# Shaping a nanobody against streptococcal beta-galactosidase subunit beta

A glutamine stands out among the leucines on one face of beta-galactosidase subunit beta from Streptococcus, our target. Its amide can both donate and accept hydrogen bonds, whereas the leucine side chains offer only nonpolar surface.

Target sequence: MIYDQLSELSNYQGLHPNLDLALEKLQEIDLTSLDLGRQDLDEDRVYLIVQENRLDKEIGPDFEVHRDYLDLHLLLEGKEIAKYGFGDREVTKIYTSETDFGLEKCERELDVVIDAEHFVIYFPGEAHRPNVHAGDGDTVKKCIVKVLVD

Starting nanobody (VHH): QVQLVESGGGLVQPGGSLRLSCAASGRFFVFAAMNWVRQPPGKGLEWVSGISGFGTKTVYADSVEGRFTIIRDNDKKMVYLQMTSLKTEDTAVYYCAKDKKNKPSRSLDFDSEGQGTQVTVSS

The glutamine is target Q27. Numbering runs sequentially along each chain and follows no antibody scheme. All structures and binding outcomes here are computational estimates, and none has been measured.

Each trial makes one or more replacements in the reference, meaning the best design so far. The first reference is the starting nanobody, which cannot be placed on the target with confidence.

## Trial 1: G53A

Set against the reference, the G53A variant is predicted to be the weaker binder. The replacement adds a methyl group in CDR2, the second of the nanobody's binding loops. Glycine allows backbone shapes that alanine resists, which may matter here, but neither design has a reliable pose in which to check. The reference stays.

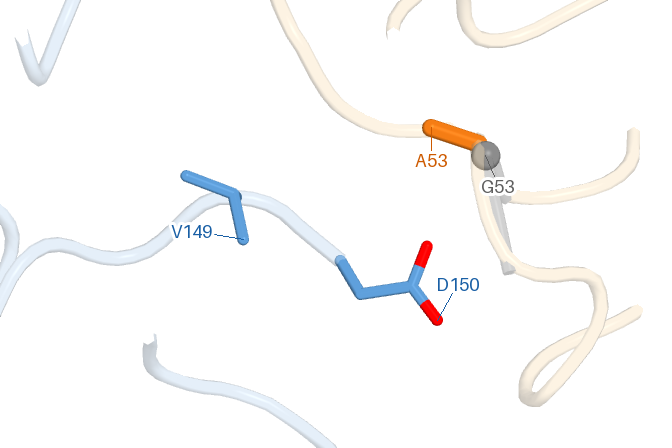
G53A near target V149 and D150, with the old binder laid onto the new pose, the old side chain in gray, the new one in orange and target residues in blue. These views use one predicted model apiece and draw its polar contacts as dashes; the description keeps to bonds found in a majority of the models.

## Trial 2: S52F

The S52F mutant should bind less tightly than the reference. A small hydroxyl side chain in CDR2 gives way to a bulky aromatic ring. Crowding or the loss of a polar group could be responsible, though the binder's placement remains too uncertain to say. Serine is kept.

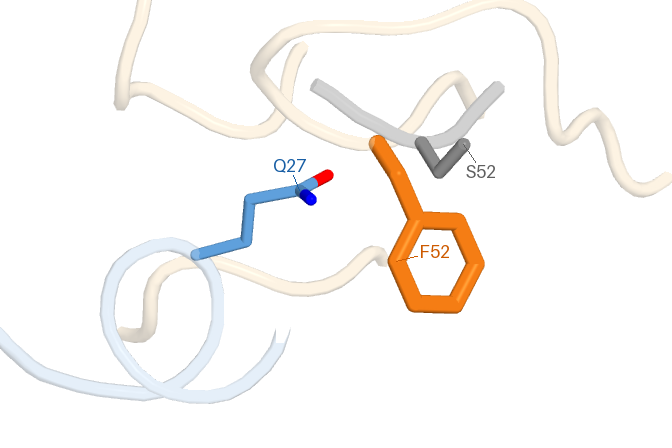
S52F beside target Q27.

## Trial 3: F28P+S52K+G53P

With F28P+S52K+G53P, the nanobody is expected to end up binding worse. Prolines restrict the backbone in both CDR1 and CDR2, and lysine adds a positive charge. No trustworthy contacts emerge, and the blame cannot be divided among the replacements. All are dropped.

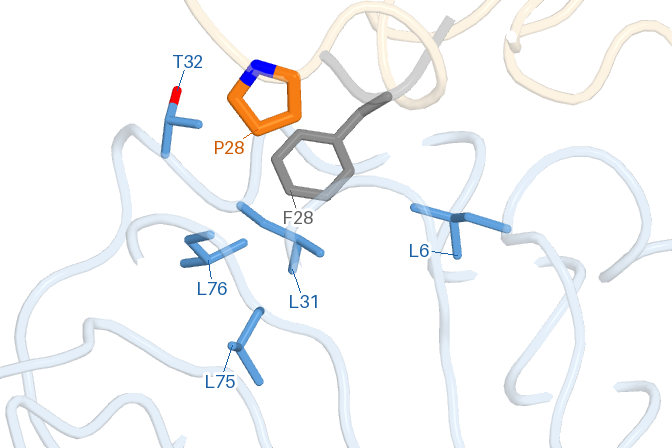
F28P with target L6, L31, T32, L75 and L76.

## Trial 4: R27A+G53E+F54A

R27A+G53E+F54A is computed to be an affinity-reducing change. It strips a positive side chain from CDR1 and a ring from CDR2, and puts an acid in place of glycine. With no dependable pose before or after, contacts cannot explain the decline. The starting design remains the reference.

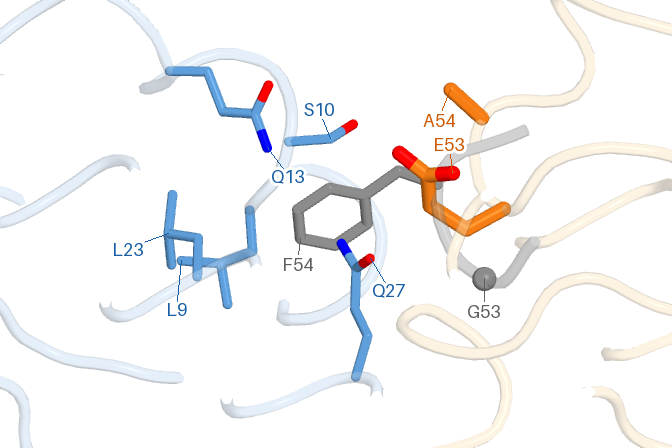
F54A and G53E with target L9, S10, Q13, L23 and Q27.

## Trial 5: F28H

When the F28H variant is compared with the reference, its predicted binding is superior. A credible pose now appears. In CDR1, H28 rests against target L31 and L76 and forms a hydrogen bond with the backbone of target L75. Histidine keeps a flat ring for the leucines while adding nitrogens that phenylalanine lacks, and their directional bonding plausibly helps fix the loop in place.

The pose also shows binder F31 among the target's leucines and binder F54 lying against its helices. The F28H design becomes the reference.

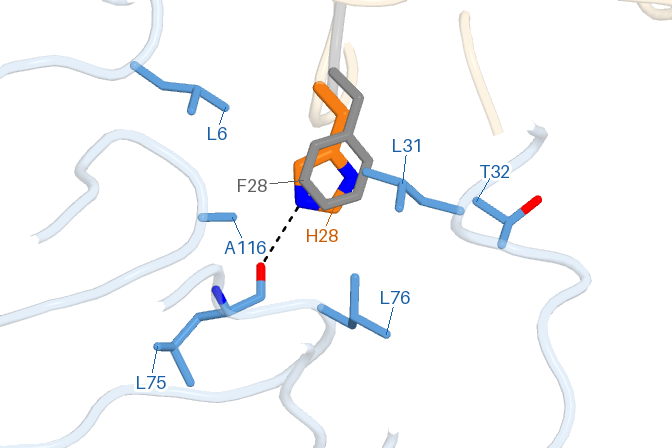
F28H with target L6, L31, T32, L75, L76 and A116.

## Trial 6: H28F+F54L+K57R

The H28F+F54L+K57R mutant should bind far less tightly than the reference. The pose becomes unreliable. Restoring F28 removes the group that bonds to the backbone of target L75. In the reference, binder F54 contacts target L9, S10, Q13, L23 and Q27, a spread that leucine may be unable to cover, while binder K57 only grazes target E24.

The previous trial makes the loss of histidine a likely contributor, but the other replacements may also cost something. None is kept.

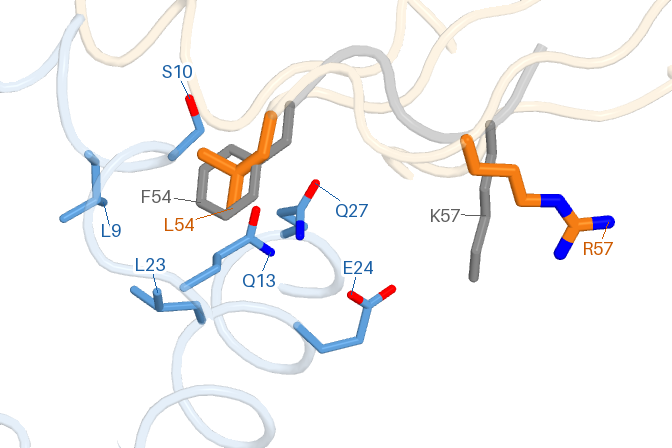
F54L and K57R with target L9, S10, Q13, L23, E24 and Q27.

## Trial 7: V30A

As for V30A, the nanobody ends up with much worse predicted binding. V30, in CDR1, leans on target L6 and S7 in a helix. Trimming it to a methyl group leaves the binder without a well-defined placement, which suggests that this version of the loop depends on valine's bulk. The reference is unchanged.

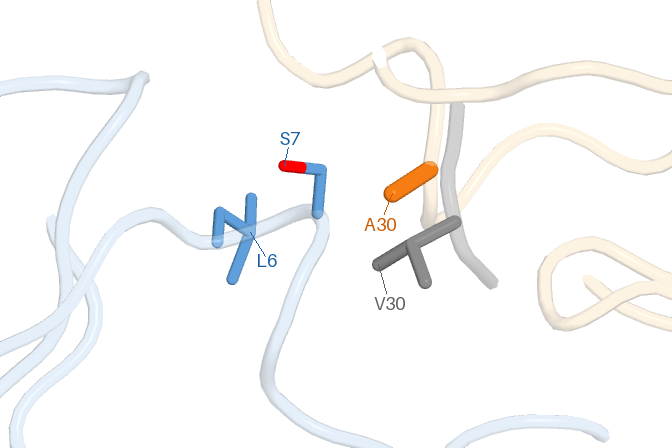
V30A beside target L6 and S7.

## Trial 8: F31Y

F31Y is modelled as a strongly affinity-reducing change. Binder F31 nestles among target L6, L9, L26, L31 and L74 and also meets Q27, whereas the tyrosine variant has no convincing pose. Burying a hydroxyl among leucines takes extra room and costs its bonds to water, either of which could explain the loss. The reference keeps F31.

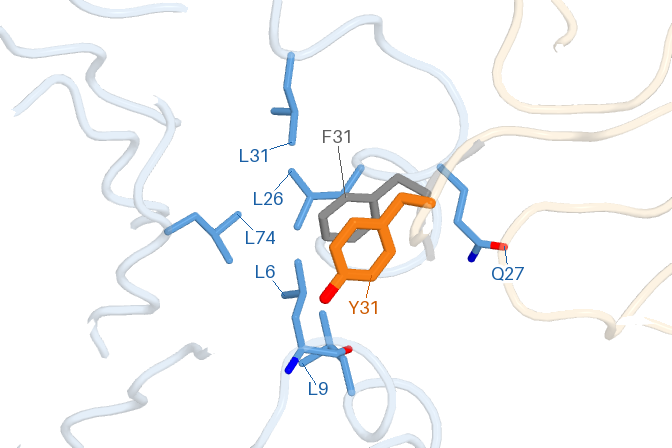
F31Y laid onto the earlier design's pose, among target L6, L9, L26, Q27, L31 and L74.

## Trial 9: G26E+S52R+G53P

Next to the reference, the G26E+S52R+G53P variant shows far inferior computed binding. The original residues make only glancing contacts, binder G26 with target E117 and binder S52 and G53 with target Q27, yet the variant loses its reliable pose.

Glutamate might be repelled by target E117, arginine might crowd target Q27, or proline might distort CDR2. The trial cannot separate these possibilities, and the set is discarded.

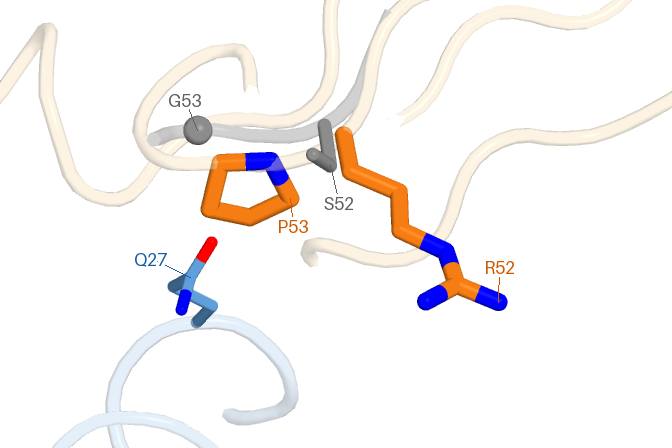
S52R and G53P laid onto the earlier design's pose, beside target Q27.

## Trial 10: F54T

The F54T mutant should hold the target much more weakly than the reference does. Binder F54 spans from target L9, S10 and Q13 across to L23 and Q27, and its backbone forms a hydrogen bond with Q27. The threonine variant cannot be placed with any assurance. Its short, branched side chain probably cannot bridge the helices as the ring does, so F54 stays.

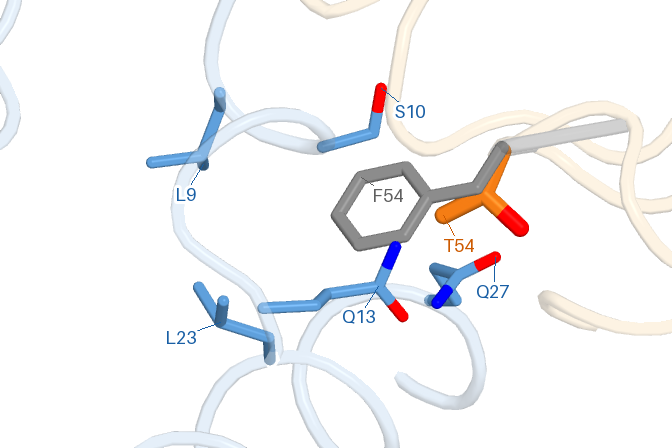
F54T laid onto the earlier design's pose, with target L9, S10, Q13, L23 and Q27.

## Trial 11: H28V+V30Y+F31T

With H28V+V30Y+F31T, the nanobody is predicted to end up binding far worse. Much of the contact face of CDR1 changes at once, and no dependable pose remains. Valine cannot make the side-chain hydrogen bond to target L75, tyrosine brings much more bulk to the position beside target L6 and S7, and threonine offers the leucine cluster little nonpolar surface. Any of these might contribute, and none is carried forward.

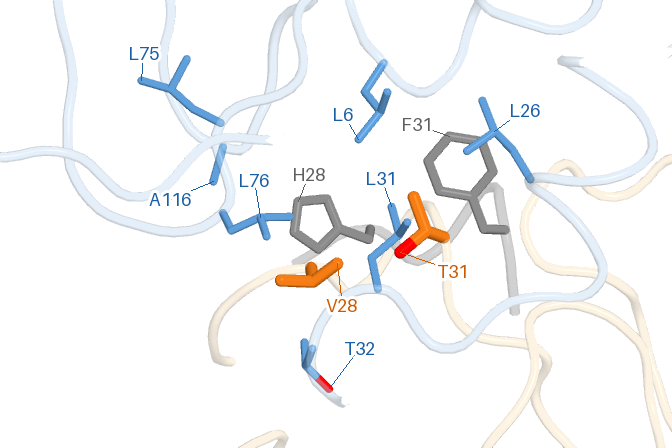
F31T and H28V with target L6, L26, L31, T32, L75, L76 and A116.

## Trial 12: F31L+S52N+P104V

F31L+S52N+P104V is predicted to be an affinity-enhancing change. Where binder S52 merely brushes target Q27, N52 forms a hydrogen bond with it, as paired amides readily do. Binder L31 stays nonpolar but retains only target L26 from the partners of phenylalanine. Position 104, in CDR3, has no consistent target contact as either proline or valine.

Elsewhere, binder H28 gains contact with target L6, and binder N74 loses contact with target S7. The new hydrogen bond is an appealing explanation, but no variant isolates it. All three replacements enter the reference.

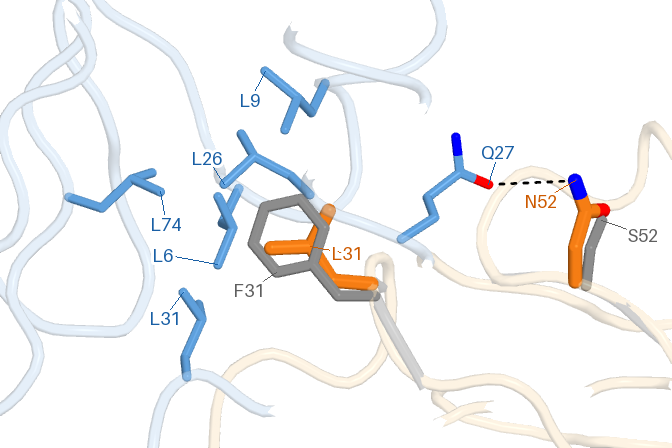
F31L and S52N with target L6, L9, L26, Q27, L31 and L74.

## Trial 13: V30A

Set against the updated reference, the V30A variant has superior predicted binding. Alanine keeps the contact with target L6 and gives up S7, which binder N74, in the framework, now touches again.

The same replacement is heavily penalized in trial 7, and the backgrounds differ only by F31L+S52N+P104V. Perhaps those changes seat the binder so that a smaller residue at position 30 lets the framework approach. A verdict on a replacement belongs to the sequence in which it is tested. A30 is carried forward.

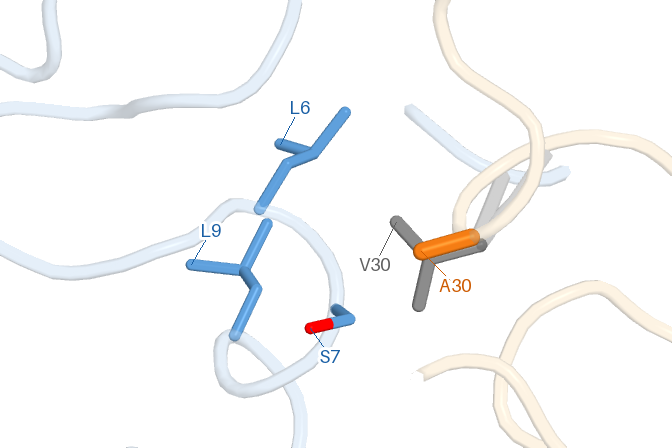
V30A with target L6, S7 and L9.

## Trial 14: L31M

The L31M mutant should bind far less tightly than the reference. Binder L31 sits against target L26, but with methionine the pose is no longer trustworthy. Both side chains are nonpolar and similar in size, so hydrophobicity alone seems insufficient. Methionine's flexible chain may fill the space less firmly than a branched leucine or a rigid phenyl ring. Leucine stays.

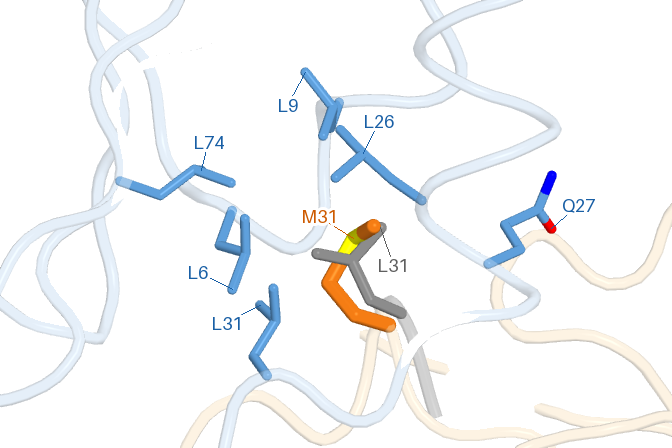
Binder L31M among target L6, L9, L26, Q27, L31 and L74.

## Trial 15: K101R

As for K101R, the nanobody is expected to bind about as well as before. Lysine in CDR3 skims target E28, I29 and D30, while arginine only brushes E28. Both carry a positive charge near these acids and neither engages them firmly, which fits a peripheral position. The reference keeps K101.

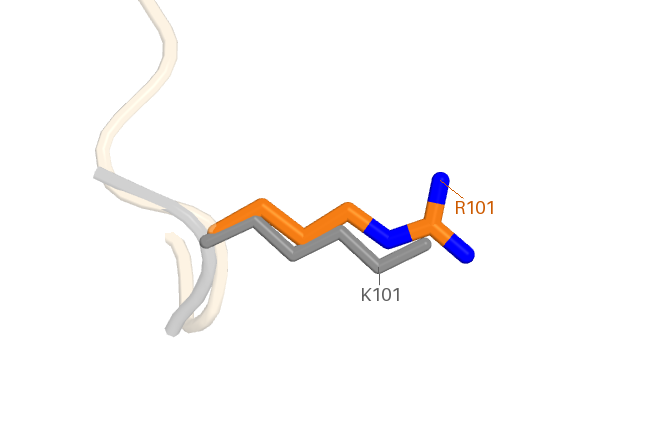
K101R, with no target residue close enough to be drawn.

## Trial 16: F54Y

F54Y is computed to reduce affinity sharply. Tyrosine still contacts target S10, L23 and Q27, keeps its backbone hydrogen bond to Q27, and adds a hydrogen bond to the backbone of target L23. However, it loses target L9 and Q13.

Accommodating the hydroxyl may shift the ring out of its best position, at a cost the new bond does not repay. Phenylalanine is retained.

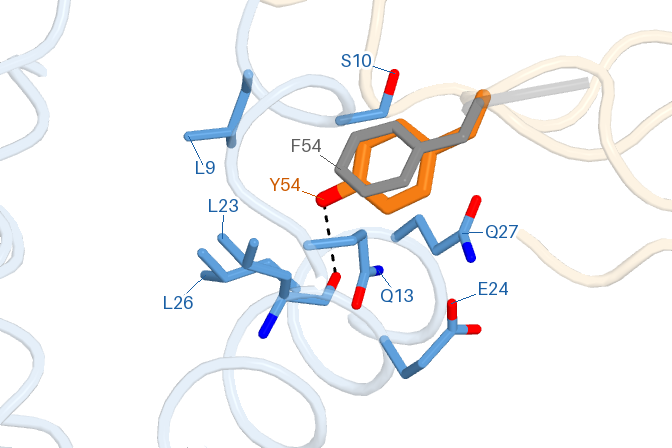
F54Y with target L9, S10, Q13, L23, E24, L26 and Q27.

## The resulting design: F28H+V30A+F31L+S52N+P104V

The best design overall comes from trial 13. It is predicted to bind far better than the starting nanobody, with moderate confidence in the modelled interface.

Final sequence: QVQLVESGGGLVQPGGSLRLSCAASGRHFALAAMNWVRQPPGKGLEWVSGINGFGTKTVYADSVEGRFTIIRDNDKKMVYLQMTSLKTEDTAVYYCAKDKKNKVSRSLDFDSEGQGTQVTVSS

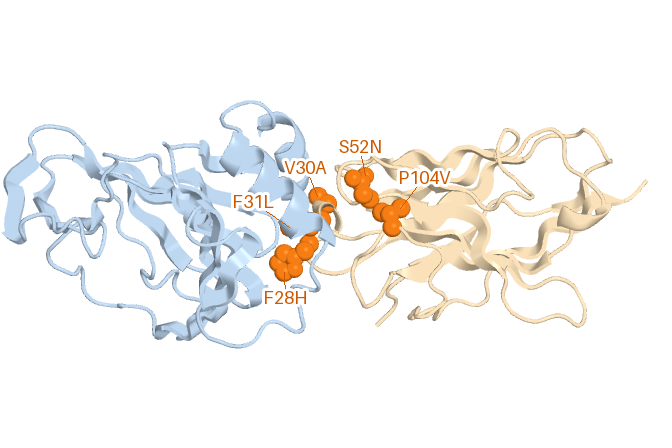
The whole final complex, with the target in pale blue, the binder in pale orange and the side chains that differ from the start as orange spheres.

## What this target wants from a binder

The predictions favor closely fitted nonpolar side chains against the target's leucines, supported by hydrogen bonds to its backbone and to Q27. In CDR1, they prefer histidine at position 28, where it contacts target L6, L31, L76 and A116 and bonds to the backbone of L75. Position 31 accepts leucine or, in the earlier background, phenylalanine. Position 30 favors alanine once F31L+S52N+P104V is present, and valine before that.

In CDR2, the favored arrangement surrounds target Q27 with hydrogen bonds from binder N52 and from the backbones of G53 and F54. Phenylalanine at position 54 is strongly preferred to both threonine and tyrosine. Every variant that replaces G53 fares worse, although only G53A tests that position alone.

Other modelled contacts, none tested individually, complete the interface. Binder R27 bonds to the backbone of target L76, and binder N102 to the backbones of target Q27 and I29. Binder K77 forms a salt bridge with target E117. Binder N74 and D75 engage target S7, though D75 lies near the like charge of target E8.

The predictions argue against tyrosine at positions 31 and 54, methionine at 31 and, less certainly, bulky residues at 52. They also favor retesting a rejected replacement once its neighbors have changed.